# Mutations in a minibinder against UPF0225 protein DBZ45_10145

The target was UPF0225 protein DBZ45_10145 from Actinomycetes.

Target sequence: MTEPEPFSGNCPCLSGEQYADCCGRFHSGSADAATAEQLMRSRYSAFVLLHADYLLKTWHPSTRPSELEIDPGLEWRRLDILSVERGGPLDTEGTVEFKAHFRQDGVRGVHHETSRFLRVDRSWYYIDAVAVAVPLYR

Starting binder sequence: NEYDIAYRVYSQTIGPSLKARAKYLENKIKELKKKGKSGKNEKKLKKAKKQYKKVKEQIEDYERMKRARQ

Predicted structure:
Amino acid sequence: MTEPEPFSGNCPCLSGEQYADCCGRFHSGSADAATAEQLMRSRYSAFVLLHADYLLKTWHPSTRPSELEIDPGLEWRRLDILSVERGGPLDTEGTVEFKAHFRQDGVRGVHHETSRFLRVDRSWYYIDAVAVAVPLYR
Amino acid sequence: NEYDIAYRVYSQTIGPSLKARAKYLENKIKELKKKGKSGKNEKKLKKAKKQYKKVKEQIEDYERMKRARQ
């Protein structure tokens, strides 16, 4: 188990809010993400904080993997939201295009994905990636 | 080494996403086949099959990297 250092600080998703007031609300279950972007940011923060159960819970059942391994050595350093199509409070579908910057063993890379989300009842779920690439640098 | 890092990153990030996409497209193709044959439906089916083939090729690239590590 890795040390849970980011819980008391700024949200890993870099929204500018404290974790407890941002993605922490969704991780604790005290609130549900109201938009696809909020869900996407909460899933990014879950990768940072090694919350595999949250990732599986928010994965739509039709595409959910049976298990998900998270390597704590994969250091996520920055999230950039590039575009959002639909996914608002009144929508039932949405997409979010983002770049998540990482480092592992001194090698940097970018996970660039356009993710699809679906709202079922009042909960948003991750479906799949309609586009994804992971360029490495160095 | 670079191959080891690429595999570990792929398995945690792009791999699950590609597999989720393949699963979605497989189900979509099944549903489109059930709806019968119309011009509009036929175009949707052809598009879905093309997308599925592309995703399968990406998954095979991942699997090739995995085998190369071993």
């Amino acid at each position: 188990m890795t040390e849970p250092e980011p819980f008391s600080g700024n949200c890993p998703c870099l929204s500018g809010e404290q974790y407890a007031d941002c993605c922490g609300r969704f991780h604790s279950g005290s609130a549900d993400a109201a938009t696809a972007e909020q869900l996407m940011r909460s899933r990014y923060s879950a990768f940072v904080l090694l919350h595999a159960d949250y990732l599986l819970k928010t994965w739509h059942p039709s595409t959910r993997p049976s298990e998900l391994e998270i390597d704590p050595g994969l250091e996520w350093r920055r999230l950039d939201i590039l575009s959002v199509e639909r996914g608002g409070p009144l929508d039932t579908e949405g997409t979010v295009e983002f770049k998540a910057h990482f480092r592992q063993d001194g090698v940097r890379g970018v996970h660039h994905e356009t993710s699809r989300f679906l709202r079922v009842d009042r909960s948003w779920y991750y479906i799949d990636a309609v586009a994804v690439a992971v360029p490495l640098y160095r | 080494n670079e191959y080891d890092i690429a595999y570990r990153v792929y398995s945690q990030t792009i791999g699950p996403s590609l597999k989720a996409r393949a699963k979605y497209l497989e189900n979509k193709i099944k549903e489109l086949k059930k709806k019968g044959k119309s011009g509009k439906n036929e175009k949707k089916l052809k598009k879905a099959k093309k997308q599925y083939k592309k995703v399968k090729e990406q998954i095979e690239d991942y699997e090739r990297m995995k085998r190369a590590r071993q």

Every statement about binding, like every structure, came from a computed prediction rather than a measurement.

## Isoleucine 5 to alanine and threonine 13 to serine

In the starting binder, which served as the first reference, Ile5 lay against target Asp105 and Val107, and Thr13 against target Trp76 and His111. The variant was predicted to bind worse and was dropped. It could not be placed reliably on the target. Both mutations removed nonpolar surface, which may have loosened the packing.

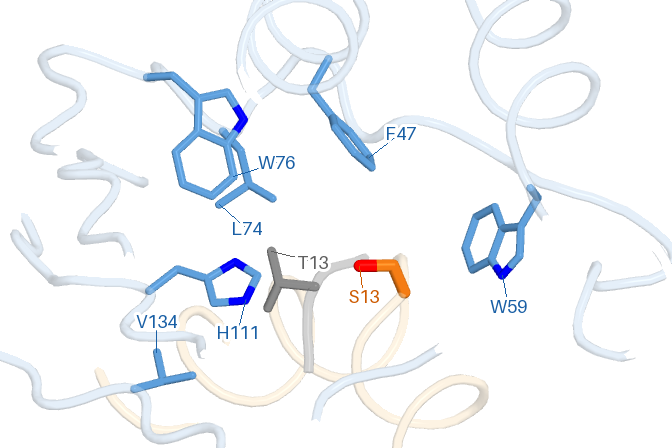
Threonine 13 to serine near target Trp76 and His111, with the old side chain gray, the new one orange and target residues blue. The close-ups each come from a single predicted structure, whose polar contacts are dashed; some don't hold up in repeat predictions, and the text doesn't count them.

## Glutamine 12 to serine and arginine 21 to tryptophan

Binder Gln12 touched target Ile70, Asp71 and Leu74 and hydrogen-bonded to the Asp71 backbone. Binder Arg21 formed a salt bridge with target Asp128 and touched Val130, close to the like-charged Arg116. The mutations were predicted to weaken binding and were not kept. The binding geometry was uncertain, but serine was probably too short to reach the backbone, and tryptophan could not pair with a charge.

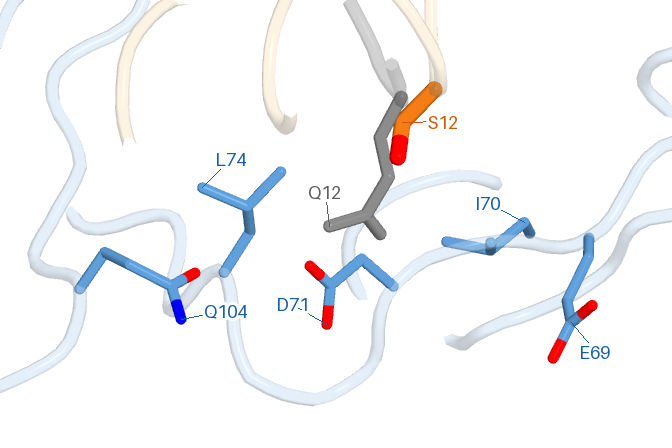
Glutamine 12 to serine, with target Ile70, Asp71 and Leu74.

## Serine 17 to isoleucine and lysine 28 to leucine

Binder Ser17 hydrogen-bonded to target Glu113 and Tyr126, while binder Lys28 had no lasting partner. Predicted binding was essentially unchanged, and the reference stood. Ile17 rested against target Glu113; elsewhere, binder Glu2 gained a salt bridge to target Arg138 and binder Thr13 lost target His111. The serine's hydrogen bonds thus appeared dispensable, or were offset by the new contacts.

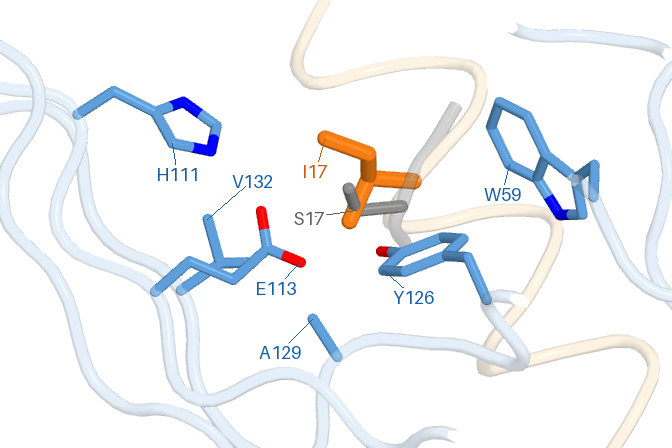
Serine 17 to isoleucine, with target Glu113 and Tyr126.

## Serine 17 to tyrosine and alanine 20 to histidine

Binder Ser17 bonded to target Glu113 and Tyr126, and binder Ala20, one helical turn along, sat against target Trp59, Thr63 and Asp128. A large predicted loss ruled the variant out. No dependable complex emerged, plausibly because rings did not fit where small side chains had let the helix approach closely.

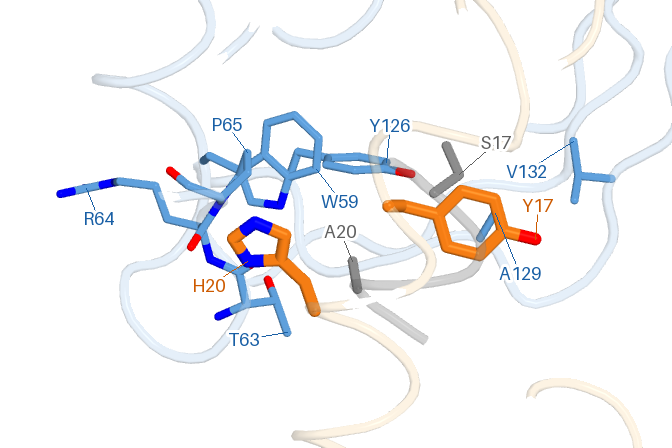
Serine 17 to tyrosine and alanine 20 to histidine, overlaid on the reference pose, with target Trp59, Thr63 and Tyr126.

## Isoleucine 14 to glycine and serine 17 to isoleucine

Binder Ile14 covered target Val132 and Val134, and binder Ser17 reached target Glu113 and Tyr126. This variant was expected to be a weaker binder and was set aside. Its position on the target was unresolved. Because Ile17 had been tolerated earlier, glycine was the likelier cause: it removed a hydrophobic side chain and tends to destabilize helices.

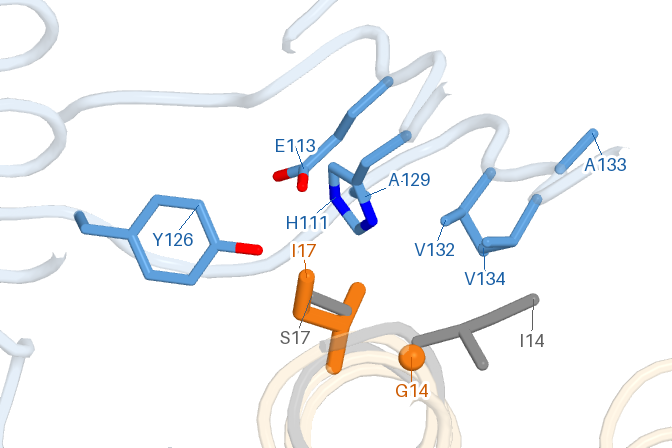
Isoleucine 14 to glycine and serine 17 to isoleucine, with target Glu113, Val132 and Val134.

## Proline 16 to leucine and serine 17 to tryptophan

Binder Pro16 contacted target Trp59 and Leu68, next to the bonds from binder Ser17 to target Glu113 and Tyr126. The pair was predicted to weaken binding greatly and was discarded. No reliable structure resulted. Tryptophan may have crowded position 17, as suspected for tyrosine, although replacing proline could also have reshaped the helix.

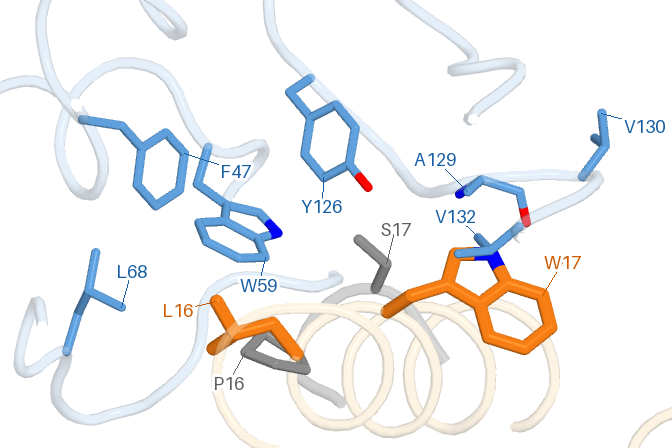
Proline 16 to leucine and serine 17 to tryptophan, with target Trp59, Leu68 and Tyr126.

## Isoleucine 5 to alanine and valine 9 to isoleucine

Binder Ile5 touched target Asp105 and Val107, and binder Val9 touched target Phe102. The variant was predicted to bind far better and became the reference.

Ala5 made no persistent contact, whereas Ile9 spanned target Phe102, Gln104 and Val107. Binder Tyr10 gained target Val134, and binder Thr13 gained target Phe102 and Val134. Binder Gln12 lost target Leu74, and binder Ser17 its bond to target Tyr126. Isoleucine's extra carbon probably filled the space beside Phe102 better, though neither mutation was tested alone.

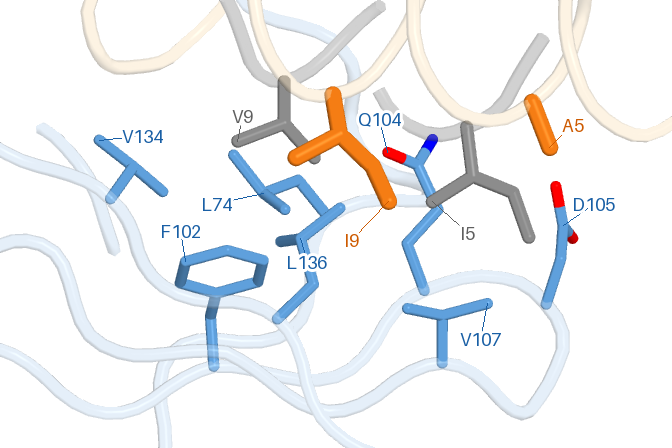
Isoleucine 5 to alanine and valine 9 to isoleucine, with target Phe102, Gln104 and Val107.

## Tyrosine 10 to arginine and serine 17 to lysine

In the new reference, Tyr10 lay on target Val134 and Leu136, while Ser17 bonded to target Glu113 and touched Val132. The result was a large predicted loss, and neither mutation was retained. The binder found no well-defined position. Long, charged side chains presumably suited these nonpolar residues poorly, even with the acidic Glu113 nearby.

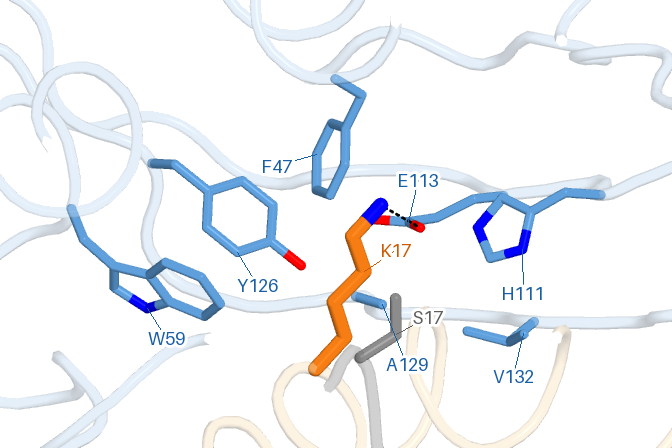
Serine 17 to lysine, with target Glu113, Tyr126 and Val132.

## Aspartate 4 to glutamate and alanine 6 to tyrosine

Neither Asp4 nor Ala6 of the binder touched the target consistently. Together, the mutations were predicted to strengthen binding, and both were carried into the reference. Tyr6 reached target Leu136, while Glu4 remained without a partner. The ring probably added hydrophobic contact, although glutamate, which favors helices more than aspartate does, may also have helped.

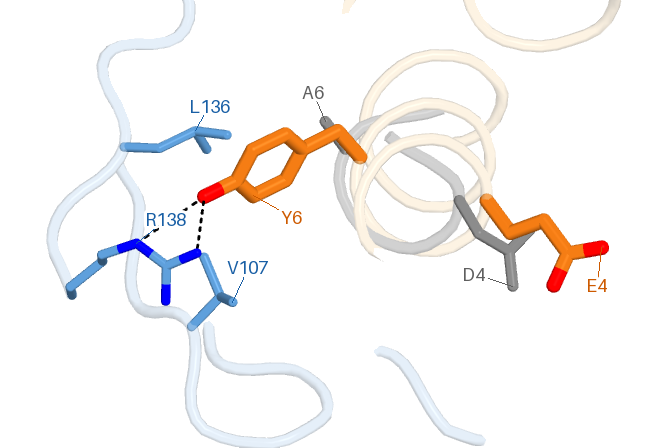
Aspartate 4 to glutamate and alanine 6 to tyrosine, with target Val107, Leu136 and Arg138.

## Arginine 8 to histidine and alanine 20 to leucine

Binder Arg8 formed salt bridges with target Asp71 and Asp105, and binder Ala20 nestled against target Trp59 and Asp128. Expected to be a much weaker binder, the variant was rejected. Its contacts could not be assigned with confidence. Histidine, shorter and mostly neutral, was unlikely to bridge the aspartates, and leucine may have been too bulky.

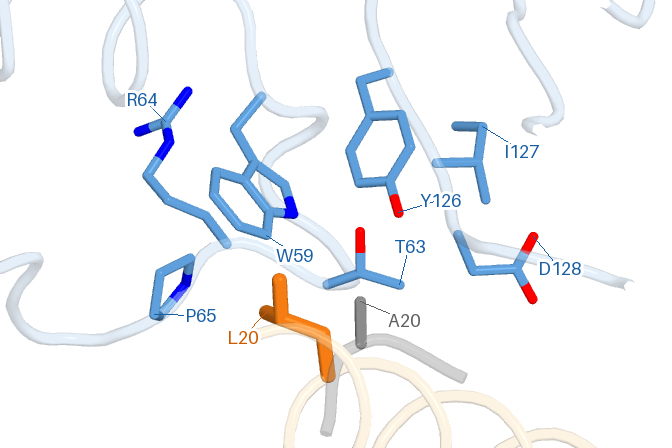
Alanine 20 to leucine, overlaid on the reference pose, with target Trp59, Thr63 and Asp128.

## Glutamine 12 to aspartate and asparagine 27 to aspartate

Binder Gln12 hydrogen-bonded to the target backbone at Glu69 and Asp71 and touched Ile70; binder Asn27 bonded to the backbone of target Ser62. The variant was predicted to bind far worse, leaving the reference unchanged. No trustworthy arrangement was found. Aspartate lacks the amide's hydrogen-bond donor, and at position 12 it may have been repelled by the acidic target loop.

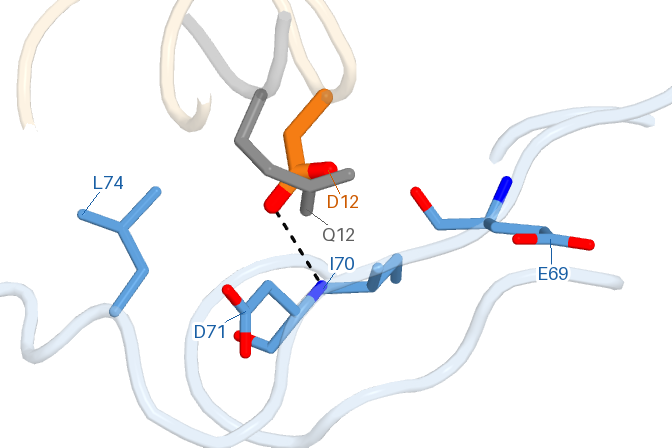
Glutamine 12 to aspartate, with target Glu69, Ile70 and Asp71.

## Tyrosine 10 to isoleucine and alanine 20 to asparagine

Binder Tyr10 met target Leu136, and binder Ala20 met target Trp59 and Asp128. These mutations brought a large predicted loss and were dropped. The complex was poorly defined. Asparagine, like histidine and leucine before it, may have exceeded the room at position 20, but removal of the tyrosine ring could also have mattered.

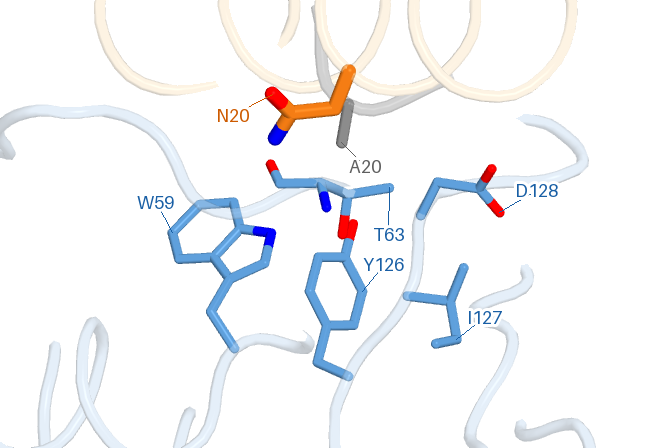
Alanine 20 to asparagine, with target Trp59 and Asp128.

## Lysine 23 to tyrosine and tyrosine 24 to lysine

Binder Lys23 ran along target Ser62 and Thr63 and bonded to the Arg64 backbone, while binder Tyr24 leaned on target Arg116 and Asp128. The exchange was predicted to weaken binding sharply and was not adopted. It yielded no credible placement. Tyr23 may have forfeited the backbone bond, and Lys24 would have brought positive charge toward target Arg116.

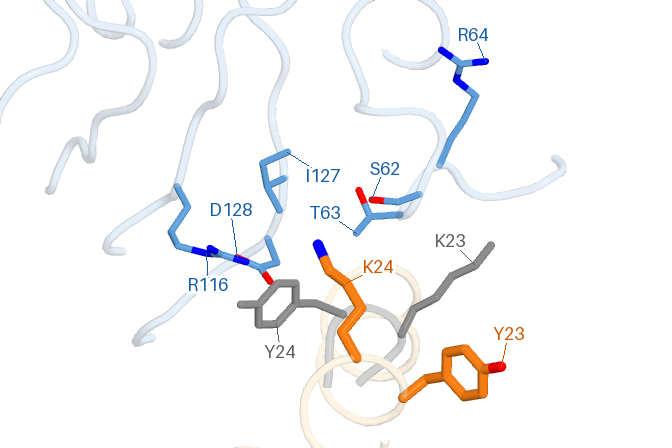
Lysine 23 to tyrosine and tyrosine 24 to lysine, with target Ser62, Arg64 and Arg116.

## Isoleucine 9 to threonine and isoleucine 14 to glutamine

Binder Ile9 contacted target Phe102, Gln104 and Val107, and binder Ile14 contacted target Val132 and Val134. The variant was expected to be a far weaker binder, so the reference held.

The binder shifted, with Thr9 against target Leu74, Trp76 and Phe102, and Gln14 retaining only Val132. Binder Tyr6 and Tyr10 left target Leu136, and binder Arg8 lost its salt bridge to target Asp71 while gaining a hydrogen bond to Gln104. The more polar side chains probably anchored the helix less well on this hydrophobic surface.

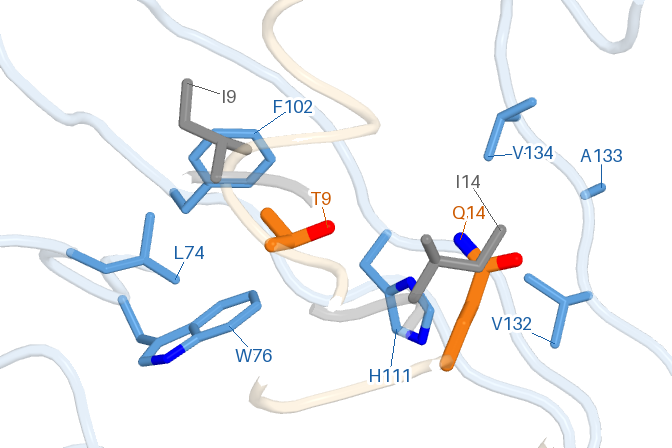
Isoleucine 9 to threonine and isoleucine 14 to glutamine, with target Trp76, Phe102 and Val132.

## Arginine 8 to leucine and lysine 23 to glutamine

Binder Arg8 paired with target Asp71 and Asp105, and binder Lys23 engaged the target loop from Ser62 to Arg64. A large predicted loss followed, and the mutations were discarded.

In a shifted pose, Leu8 touched target Asp71 and Gln104, and Gln23 only grazed target Ser62. Binder Ile9 moved from target Gln104 and Val107 to Leu74 and Trp76, and binder Tyr10 lost target Leu136. The new packing apparently could not replace the salt bridges and backbone bond.

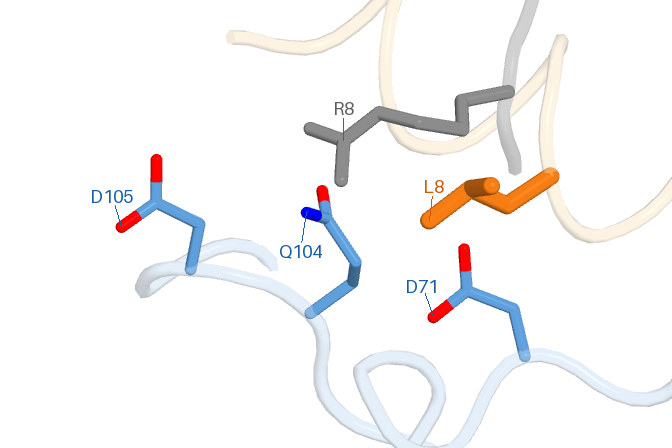
Arginine 8 to leucine, with target Asp71, Gln104 and Asp105.

## Threonine 13 to serine and isoleucine 14 to phenylalanine

Binder Thr13 sat among target Trp76, Phe102 and Val134, and binder Ile14 on target Val132 and Val134. The variant was predicted to bind much worse and was not kept.

Ser13 hydrogen-bonded to target His111, and Phe14 touched only Val134. As the binder moved, its Ile9 lost target Gln104 and Val107, and its Tyr10 lost target Leu136. Threonine's methyl group and isoleucine's compact shape may have fitted in a way that a new hydrogen bond and a larger ring could not match.

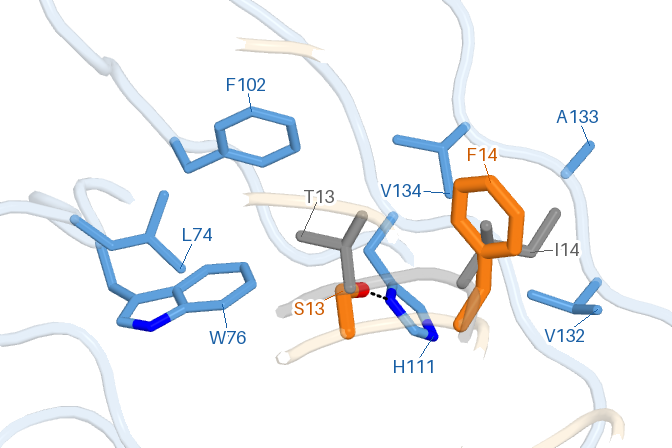
Threonine 13 to serine and isoleucine 14 to phenylalanine, with target Trp76, His111 and Val134.

## Threonine 13 to tryptophan and isoleucine 14 to alanine

Between them, binder Thr13 and Ile14 covered target Trp76, Phe102, Val132 and Val134. This pair was predicted to weaken binding severely and was rejected. No clear binding mode remained. Tryptophan was plausibly too large for the threonine's niche, while alanine would have left the valines poorly covered.

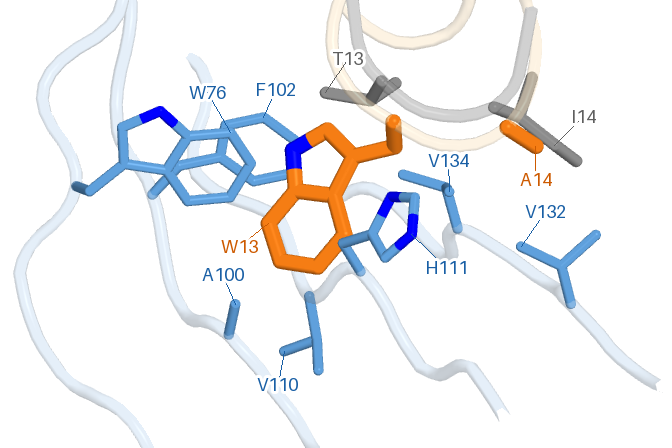
Threonine 13 to tryptophan and isoleucine 14 to alanine, overlaid on the reference pose, with target Trp76, Phe102 and Val132.

## Proline 16 to lysine and arginine 21 to methionine

Binder Pro16 only brushed target Trp59; binder Arg21 paired with target Asp128 and touched Val130, near Arg116. The variant was expected to be a much weaker binder and was set aside. Its placement was doubtful. As with tryptophan at position 21, the missing salt bridge was a possible cause, inseparable here from the loss of proline.

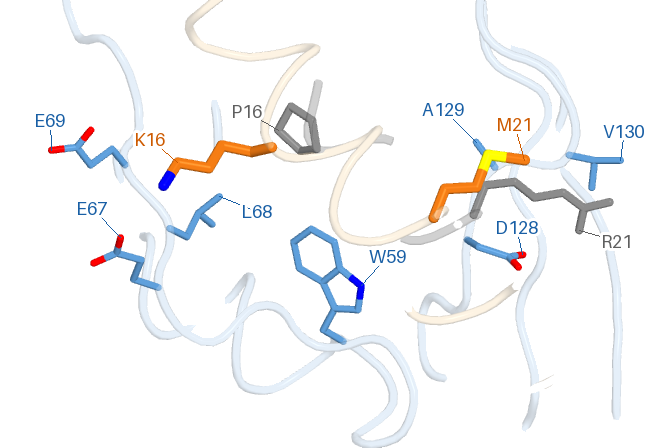
Proline 16 to lysine and arginine 21 to methionine, with target Trp59, Asp128 and Val130.

## Isoleucine 9 to glutamate and isoleucine 14 to arginine

Binder Ile9 rested on target Phe102, Gln104 and Val107, and binder Ile14 on target Val132 and Val134. The predicted loss was large, and the reference was retained. No convincing complex formed, probably because burying charges against largely nonpolar surfaces was too costly.

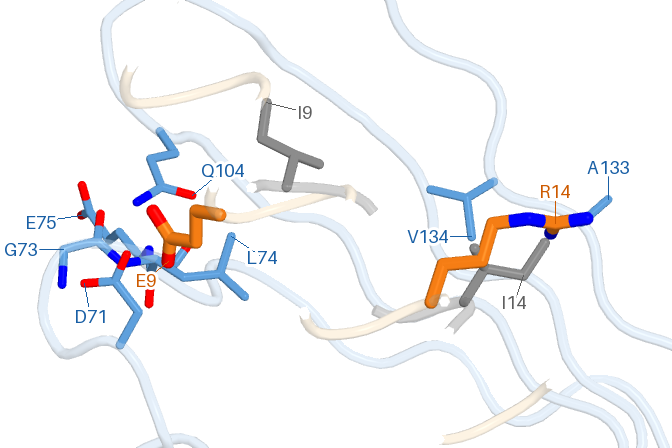
Isoleucine 9 to glutamate and isoleucine 14 to arginine, overlaid on the reference pose, with target Leu74, Gln104 and Val134.

## The final design and what the predictions favored

The best design combined aspartate 4 to glutamate, isoleucine 5 to alanine, alanine 6 to tyrosine and valine 9 to isoleucine. It was predicted to bind far better than the starting binder, through a confidently modelled interface along its first helix.

Final binder sequence: NEYEAYYRIYSQTIGPSLKARAKYLENKIKELKKKGKSGKNEKKLKKAKKQYKKVKEQIEDYERMKRARQ

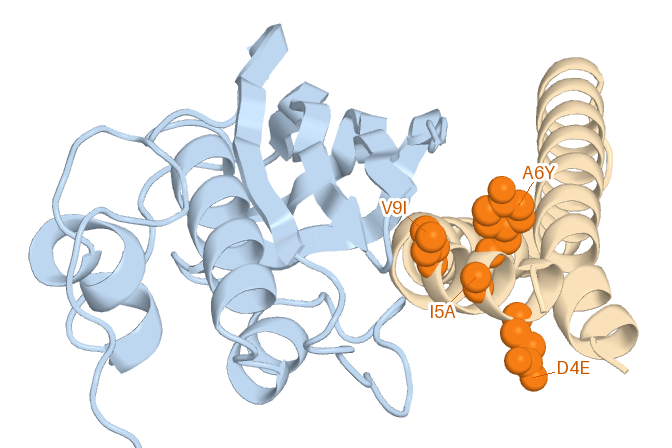
The final complex, with the target pale blue, the binder pale orange and the mutated side chains as orange spheres.

Because mutations came in pairs, preferences at single positions remained inferences. The predictions favored a closely fitted hydrophobic center: binder Ile9 against target Phe102 and Val107, binder Thr13 beside target Trp76, and binder Ile14 over target Val132 and Val134. Tyrosines at binder positions 6 and 10 extended this patch to target Leu136.

Around that center, they favored binder Arg8 facing target Asp71 and Asp105, binder Arg21 and Tyr24 by target Asp128, and hydrogen-bond donors at binder positions 12, 23 and 27 to meet the backbone of the target's loops. Position 20 appeared to need a residue as small as alanine, whereas position 17 accepted serine or isoleucine.

Predicted losses accompanied polar or charged residues at binder positions 9 and 14, size changes at 13 and 14, aromatic rings or lysine at 17, larger residues at 20, aspartate at 12, and replacement of Pro16 or the salt-bridging arginines.